# A nanobody interface on a Rhodobacterales DUF6455 protein

The nanobody covers a mostly helical surface of its target, a DUF6455 domain-containing protein from Rhodobacterales. Methionine, isoleucine and alanine side chains form a nonpolar patch there, bordered by polar and charged residues. All structures and binding outcomes here are computer predictions, with designs ranked by how a model rates their interface.

Target sequence: MTTPVPQREKMRRHTALFDDMAHRVGVDLQDSAISGALTMDEISHAVARCCGCDAPQHCAGLLRREVPMERPPNYCRNGDLLMRLKGDT

Starting nanobody (VHH): QVQLQESGGGLVQPGGSLRLSCAASGFTFDDNNMSWVRQAPGEGREWVSAINGIVGFKYYADSVKGRFTIARDNVKNTLYLLMDSLKSDDTAVYYCARMDGDYFTLSSLDIWGQGTQVTVSS

Residues are numbered sequentially along each chain, without an antibody numbering scheme. Each design is made from the running best, initially the starting nanobody, and compared with it.

## CDR2 and CDR3 around target Met40

Design 1 makes the replacement N52Y in CDR2, where Asn52 hydrogen-bonds to target Ser44. It ranks far worse, and the model cannot place the binder with confidence. A tyrosine ring probably does not fit where the small amide makes its bond.

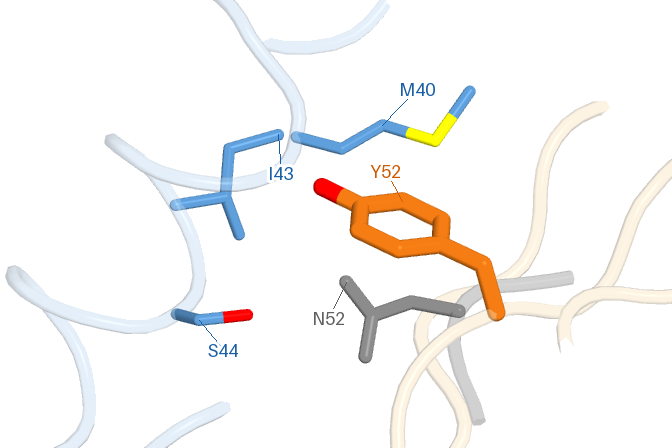
N52Y beside target Met40, Ile43 and Ser44, with the old side chain in gray, the new one in orange and target residues in blue. The close-ups each come from a single predicted structure, whose polar contacts are dashed; only those that persist from model to model count as bonds in the text.

Design 2 carries F104I in CDR3, where Phe104 lies against target Ala33, Ile34 and Met40. Predicted affinity increases greatly, and this becomes the running best. Ile104 touches the same residues, so the gain likely comes from shape, with a compact, branched side chain fitting this nonpolar patch better than a flat ring.

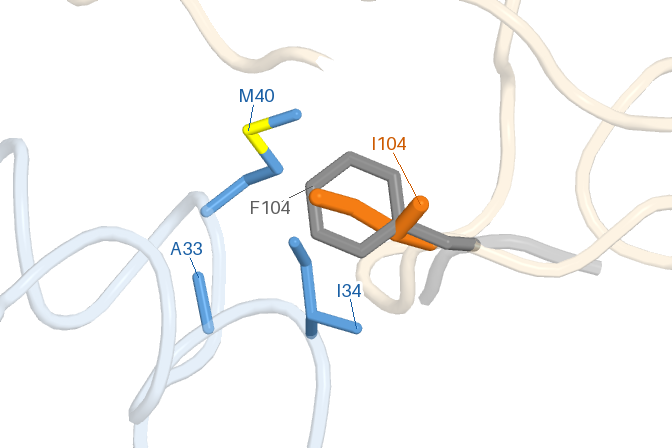
F104I with target Ala33, Ile34 and Met40.

Design 3 introduces F57T. The binder's Phe57 spans target Thr15, Asp19, Leu29, Gln30 and Ile43. The modelled interface deteriorates. Thr57 reaches only Thr15, and although binder Ile54 gains contact with target Ser44, the backbone of binder Val55 loses its hydrogen bond to target Thr15. Threonine seems too short to cover the surface the ring does.

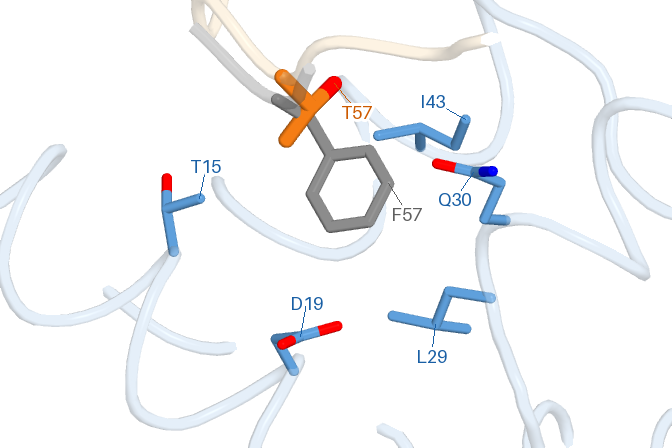
F57T with target Thr15, Asp19, Leu29, Gln30 and Ile43.

Design 4 pairs Y59W with Y103Q. Tyr59 in CDR2 rests on target Ala33 and Met40, and Tyr103 in CDR3 on target Gly36 and Thr39. The calculation strongly disfavors the pair. Trp59 adds contacts with target Gln30 and Ile43, and the backbone of binder Lys58 bonds to Gln30, while Gln103 only grazes the tyrosine's former partners. Either the bulkier ring or the thinner CDR3 packing could be responsible.

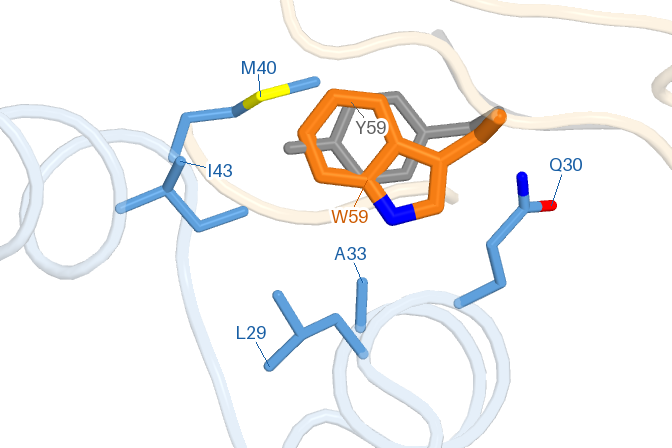
Y59W with target Leu29, Gln30, Ala33, Met40 and Ile43.

## CDR3 beside target Thr39 to Asp41

Design 5 combines N33L and D102Y. Asn33 in CDR1 touches target Met40. Asp102 in CDR3 lies against target Thr39 and Asp41 and hydrogen-bonds to the backbones of Met40 and Asp41, which brings the two aspartates' negative charges close together. Predicted affinity decreases sharply. No reliable binding geometry emerges, so the loss cannot be traced to either replacement.

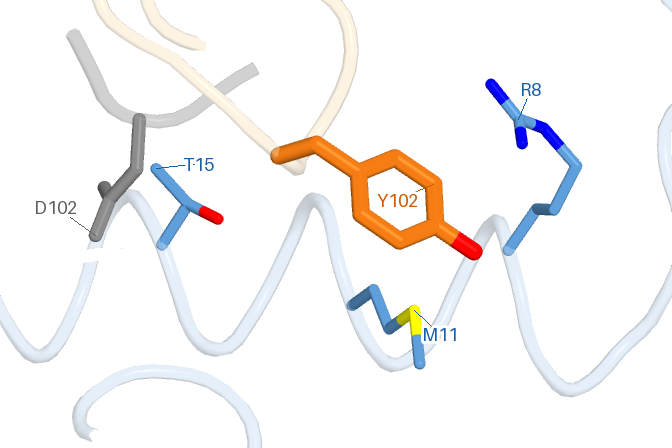
D102Y, with the old binder laid onto the new pose, and target Arg8, Met11 and Thr15.

Design 6 changes the same aspartate, with D102S, and adds L109S at a CDR3 leucine that has no stable contact with the target. This design ranks far worse, and its placement on the target is uncertain. Leu109 may support the loop's shape from within the nanobody, though the pair does not isolate that effect.

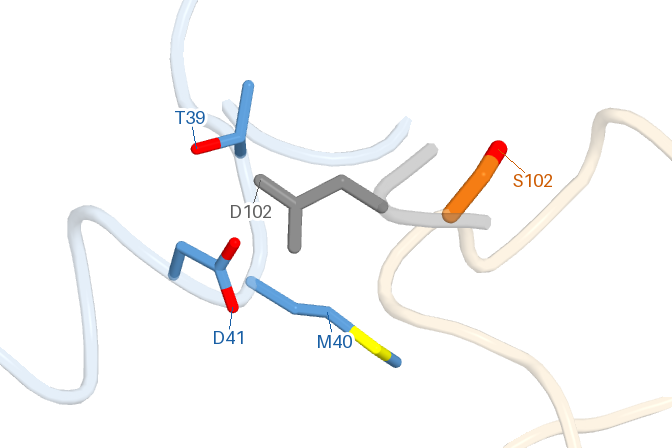
D102S with target Thr39, Met40 and Asp41.

Design 7 makes I54A and D102N, replacing a CDR2 isoleucine that touches target Met11 and the aspartate beside target Asp41. Predicted affinity is essentially unchanged, and the running best stays. Ala54 only brushes target Met11 and Ser44. Asn102 keeps the aspartate's contacts and trades the charge repulsion for a hydrogen bond to Asp41. Both replacements may be neutral, or a gain at one may offset a loss at the other.

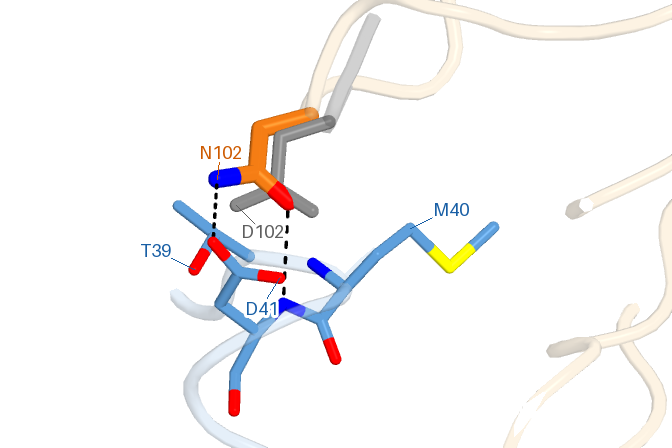
D102N with target Thr39, Met40 and Asp41.

In design 8, D102N comes with I104F, which puts the ring back where binder Ile104 meets target Ala33, Ile34 and Met40. The combination is disfavored by the calculation. Asn102 again bonds to target Asp41, and Phe104 keeps the isoleucine's partners. Given design 2, the phenylalanine is the likely cause.

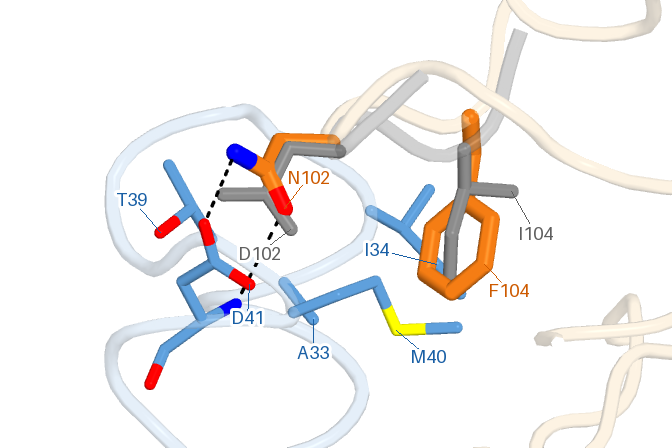
D102N and I104F with target Ala33, Ile34, Thr39, Met40 and Asp41.

Design 9 joins M99N to D102L. Binder Met99 leans on target Met40, while Asp102 lies along target Thr39 to Asp41. It ranks about the same and is not carried forward. Asn99 still touches Met40, Leu102 retains the backbone bond to it, and binder Gly101 gains a backbone bond to target Asp41. Bonds between backbones need no particular side chain, which may explain the tolerance.

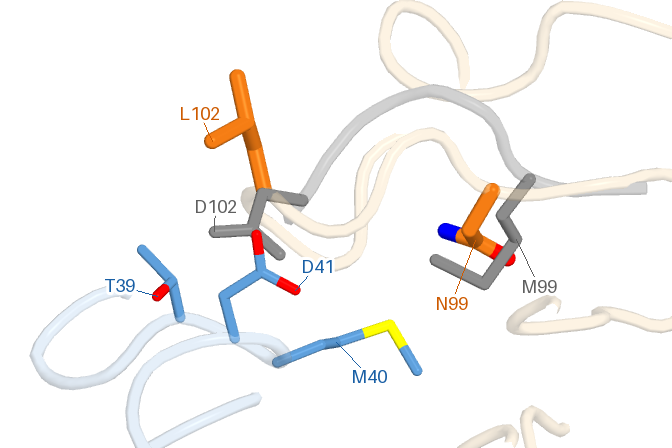
D102L and M99N with target Thr39, Met40 and Asp41.

Design 10 carries D102F alone, removing the binder's negative charge next to target Asp41. The modelled interface holds level, so the running best still has only F104I. Phe102 keeps the backbone bond to target Met40 and rests against Asp41. The aspartate side chain appears dispensable, perhaps because its contacts and its repulsion roughly cancel.

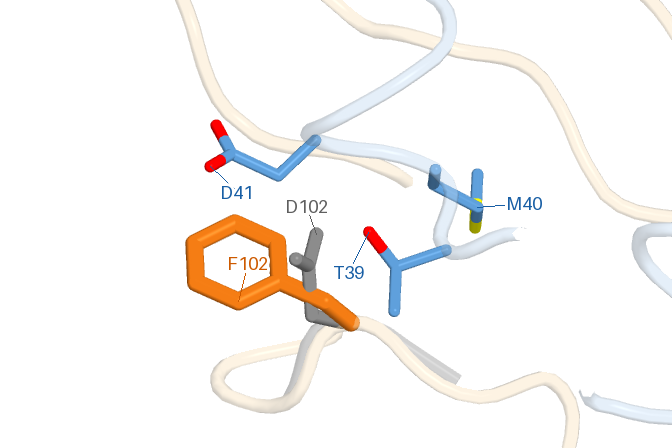
D102F with target Thr39, Met40 and Asp41.

## CDR1 and CDR2 along the helices

Design 11 makes D30F and N52Y. The backbone of binder Asp30 bonds to target Arg8. In the running best, binder Asn52 touches target Met40 and hydrogen-bonds both to its backbone and to Ser44. The calculation heavily disfavors this design and gives no dependable pose. N52Y did the same alone, so it probably suffices to explain the result.

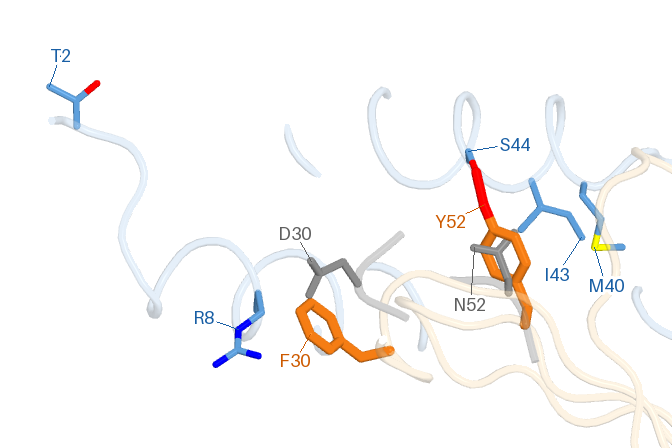
N52Y and D30F with target Thr2, Arg8, Met40, Ile43 and Ser44.

Design 12 combines D30P, at that same link to target Arg8, with A50Y, at a CDR2 alanine just within reach of target Met40. The modelled interface deteriorates severely. Pro30 preserves the bond to Arg8. Tyr50 presses against Met40, while binder Asn33 loses contact with that residue and Asn52 loses its hydrogen bonds. The large ring plausibly holds its neighbors away from the target, although a cost from the proline is not excluded.

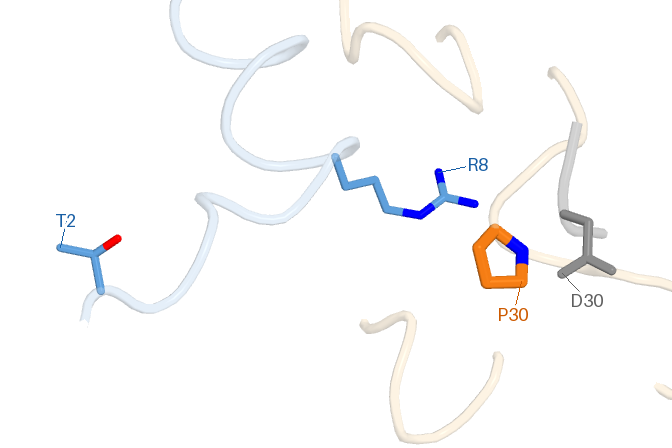
D30P with target Thr2 and Arg8.

Design 13 introduces I54S and F57K in CDR2. Ile54 touches target Met11, and Phe57 covers target Thr15, Asp19, Leu29, Gln30 and Ile43. Predicted affinity decreases. Ser54 hydrogen-bonds to target Ser44, and Lys57 forms a salt bridge with Asp19 but no longer reaches Gln30 or Ile43. As with F57T, binder Val55 loses its bond to target Thr15. The new polar contacts apparently do not make up for the lost nonpolar packing.

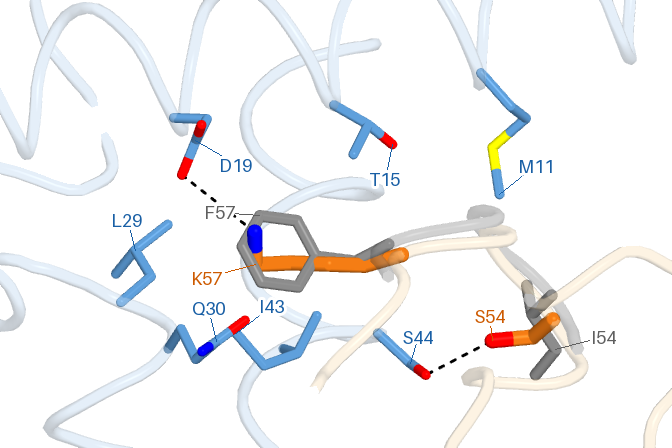
F57K and I54S with target Met11, Thr15, Asp19, Leu29, Gln30, Ile43 and Ser44.

## CDR3 and the neighboring loops

Design 14 pairs F29L with D102S. Phe29 in CDR1 has no lasting target contact, and binder Asp102 still sits by target Thr39 to Asp41. The design ranks better and becomes the running best. Leu29 stays off the target, Ser102 keeps the backbone bond to Met40, and binder Gly101 gains backbone bonds to Met40 and Asp41. Binder Tyr59 also reaches target Ile34, whereas Asn52, Val55 and Phe57 lose their links to target Ser44, Thr15 and Gln30, respectively.

A small, uncharged serine may let CDR3 settle closer, but F29L could also contribute. The result points to L109S as the likelier source of the loss in design 6.

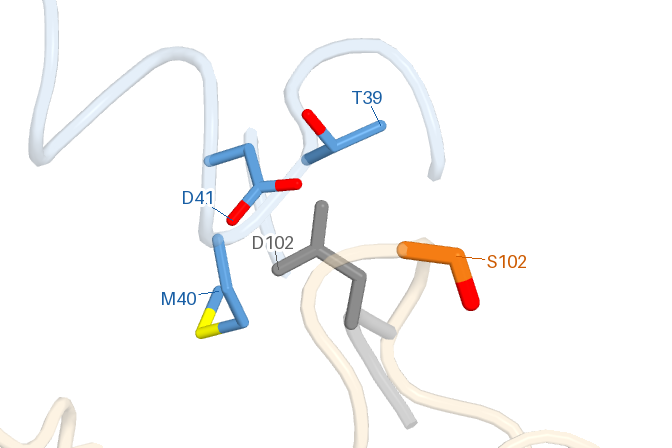
D102S with target Thr39, Met40 and Asp41.

Design 15 makes G101E and I104T in CDR3. Gly101 provides those backbone bonds to target Met40 and Asp41, and Ile104 sits on target Ala33, Ile34 and Met40. There is a large decrease in predicted affinity, and the binder's position becomes uncertain. Glutamate could restrict the loop or repel Asp41, while threonine brings a hydroxyl to a nonpolar patch. Either might be enough.

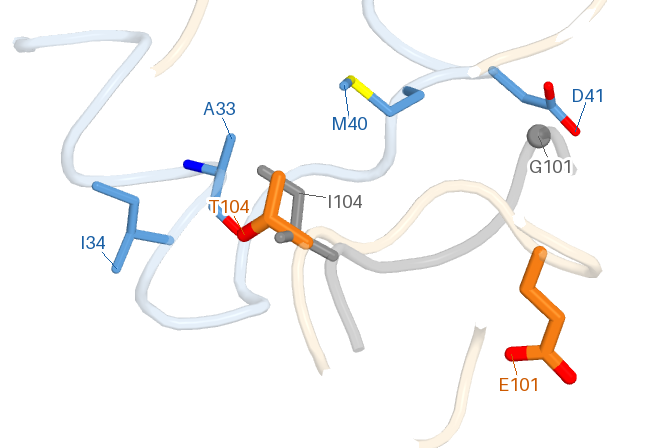
I104T and G101E with target Ala33, Ile34, Met40 and Asp41.

Design 16 carries G53A and Y103T. Gly53 in CDR2 makes no consistent target contact, and binder Tyr103 lies over target Gly36, Leu38 and Thr39. The modelled interface improves, and both replacements join the running best. Ala53 only skims target Ser44, and Thr103 only skims Thr39. Elsewhere, binder Asp30 gains a salt bridge with target Arg12, and Asn52 regains its contact with target Met40 and its bond to Ser44. Binder Gly101 loses its backbone bonds, and Tyr59 leaves target Ile34. This suggests a shift in how the binder sits, which cannot be credited to one replacement.

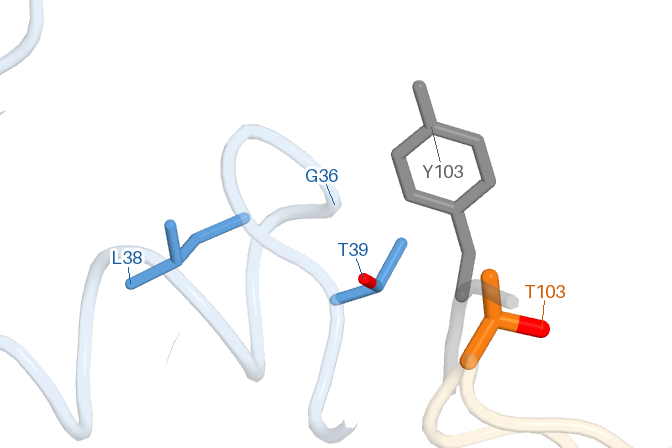
Y103T with target Gly36, Leu38 and Thr39.

## The base of CDR2 and its surroundings

Design 17 combines A50H and I104L. Binder Ala50 lightly contacts target Met40, which Ile104 touches along with target Ala33 and Ile34. It ranks far worse. Leu104 keeps those partners and His50 rests on Met40, but binder Asn52 loses its hold on target Met40 and Ser44. The resemblance to A50Y suggests crowding at position 50, though the leucine's different branching may also matter.

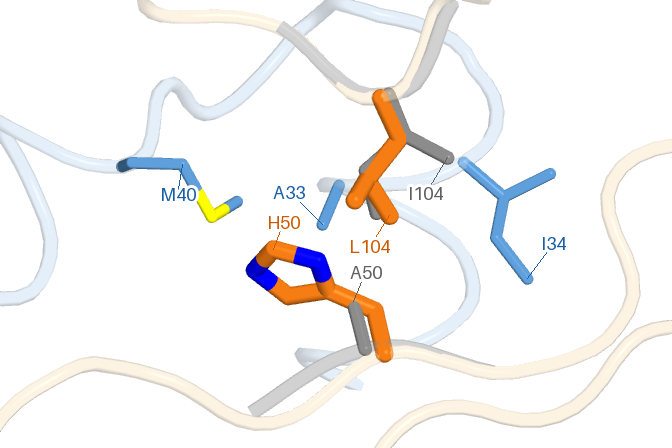
I104L and A50H with target Ala33, Ile34 and Met40.

Design 18 introduces I51L and N52W in CDR2. Ile51 has marginal contact with target Met40, and Asn52 bonds to the Met40 backbone and to target Ser44. The pair is strongly disfavored by the calculation, which yields no trustworthy arrangement of the complex. As with tyrosine, a large ring at position 52 is the likely obstacle.

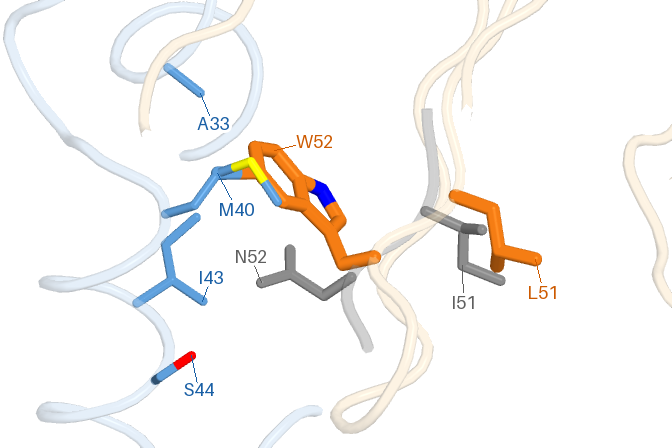
N52W and I51L with target Ala33, Met40, Ile43 and Ser44.

Design 19 makes D31G and I51V. The binder's Asp31 forms a salt bridge with target Arg8, and its Ile51 grazes target Met40. The modelled interface deteriorates greatly. Val51 keeps that faint contact, but Gly31 no longer engages the target. Binder Asp30 also loses its salt bridge with target Arg12, and Ile54 loses its contacts with both arginines. Removing the acid probably loosens this whole edge, although an effect of the valine remains possible.

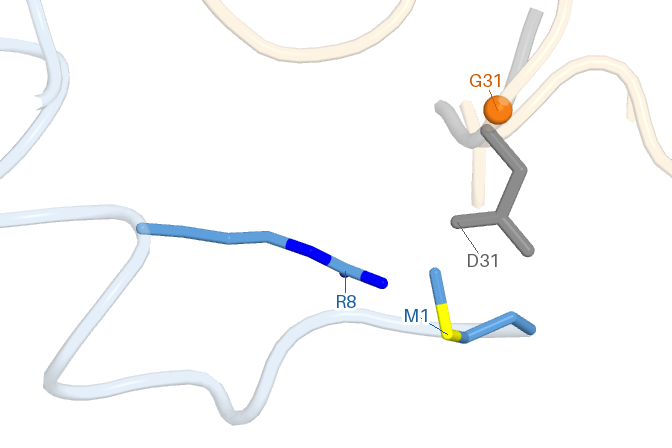
D31G with target Met1 and Arg8.

## The whole interface

Design 16 is the best overall. It carries F29L, G53A, D102S, Y103T and F104I, ranks far better than the start, and has a confidently predicted interface.

Final sequence: QVQLQESGGGLVQPGGSLRLSCAASGFTLDDNNMSWVRQAPGEGREWVSAINAIVGFKYYADSVKGRFTIARDNVKNTLYLLMDSLKSDDTAVYYCARMDGSTITLSSLDIWGQGTQVTVSS

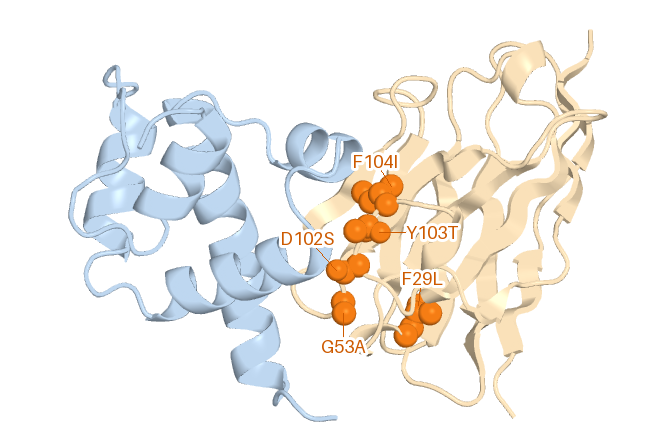
The final complex, with the target in pale blue, the binder in pale orange and side chains that differ from the start as orange spheres.

The predictions favor a binder that surrounds target Met40 without crowding it, as binder Asn33, Asn52, Tyr59, Met99, Ser102 and Ile104 do here. Single replacements give the clearest preferences: isoleucine over phenylalanine at binder position 104, asparagine over tyrosine at 52 beside target Ser44, and phenylalanine over threonine at 57 to span the surface between target Thr15 and Ile43.

Paired replacements give less certain support for a small residue at binder position 50, tyrosine at 59, glycine at 101 and leucine at 109. They also favor an acidic CDR1, with Asp30 and Asp31 facing target Arg8 and Arg12. Binder position 102 bonds through its backbone and accepts varied side chains, with serine in the best combination.

The changes to avoid, according to these predictions, are rings at binder positions 50 and 52, a short or charged residue at 57, and loss of the acid at 31. An added contact does not in itself raise predicted affinity, especially when it comes at the expense of the packing and hydrogen bonds around it.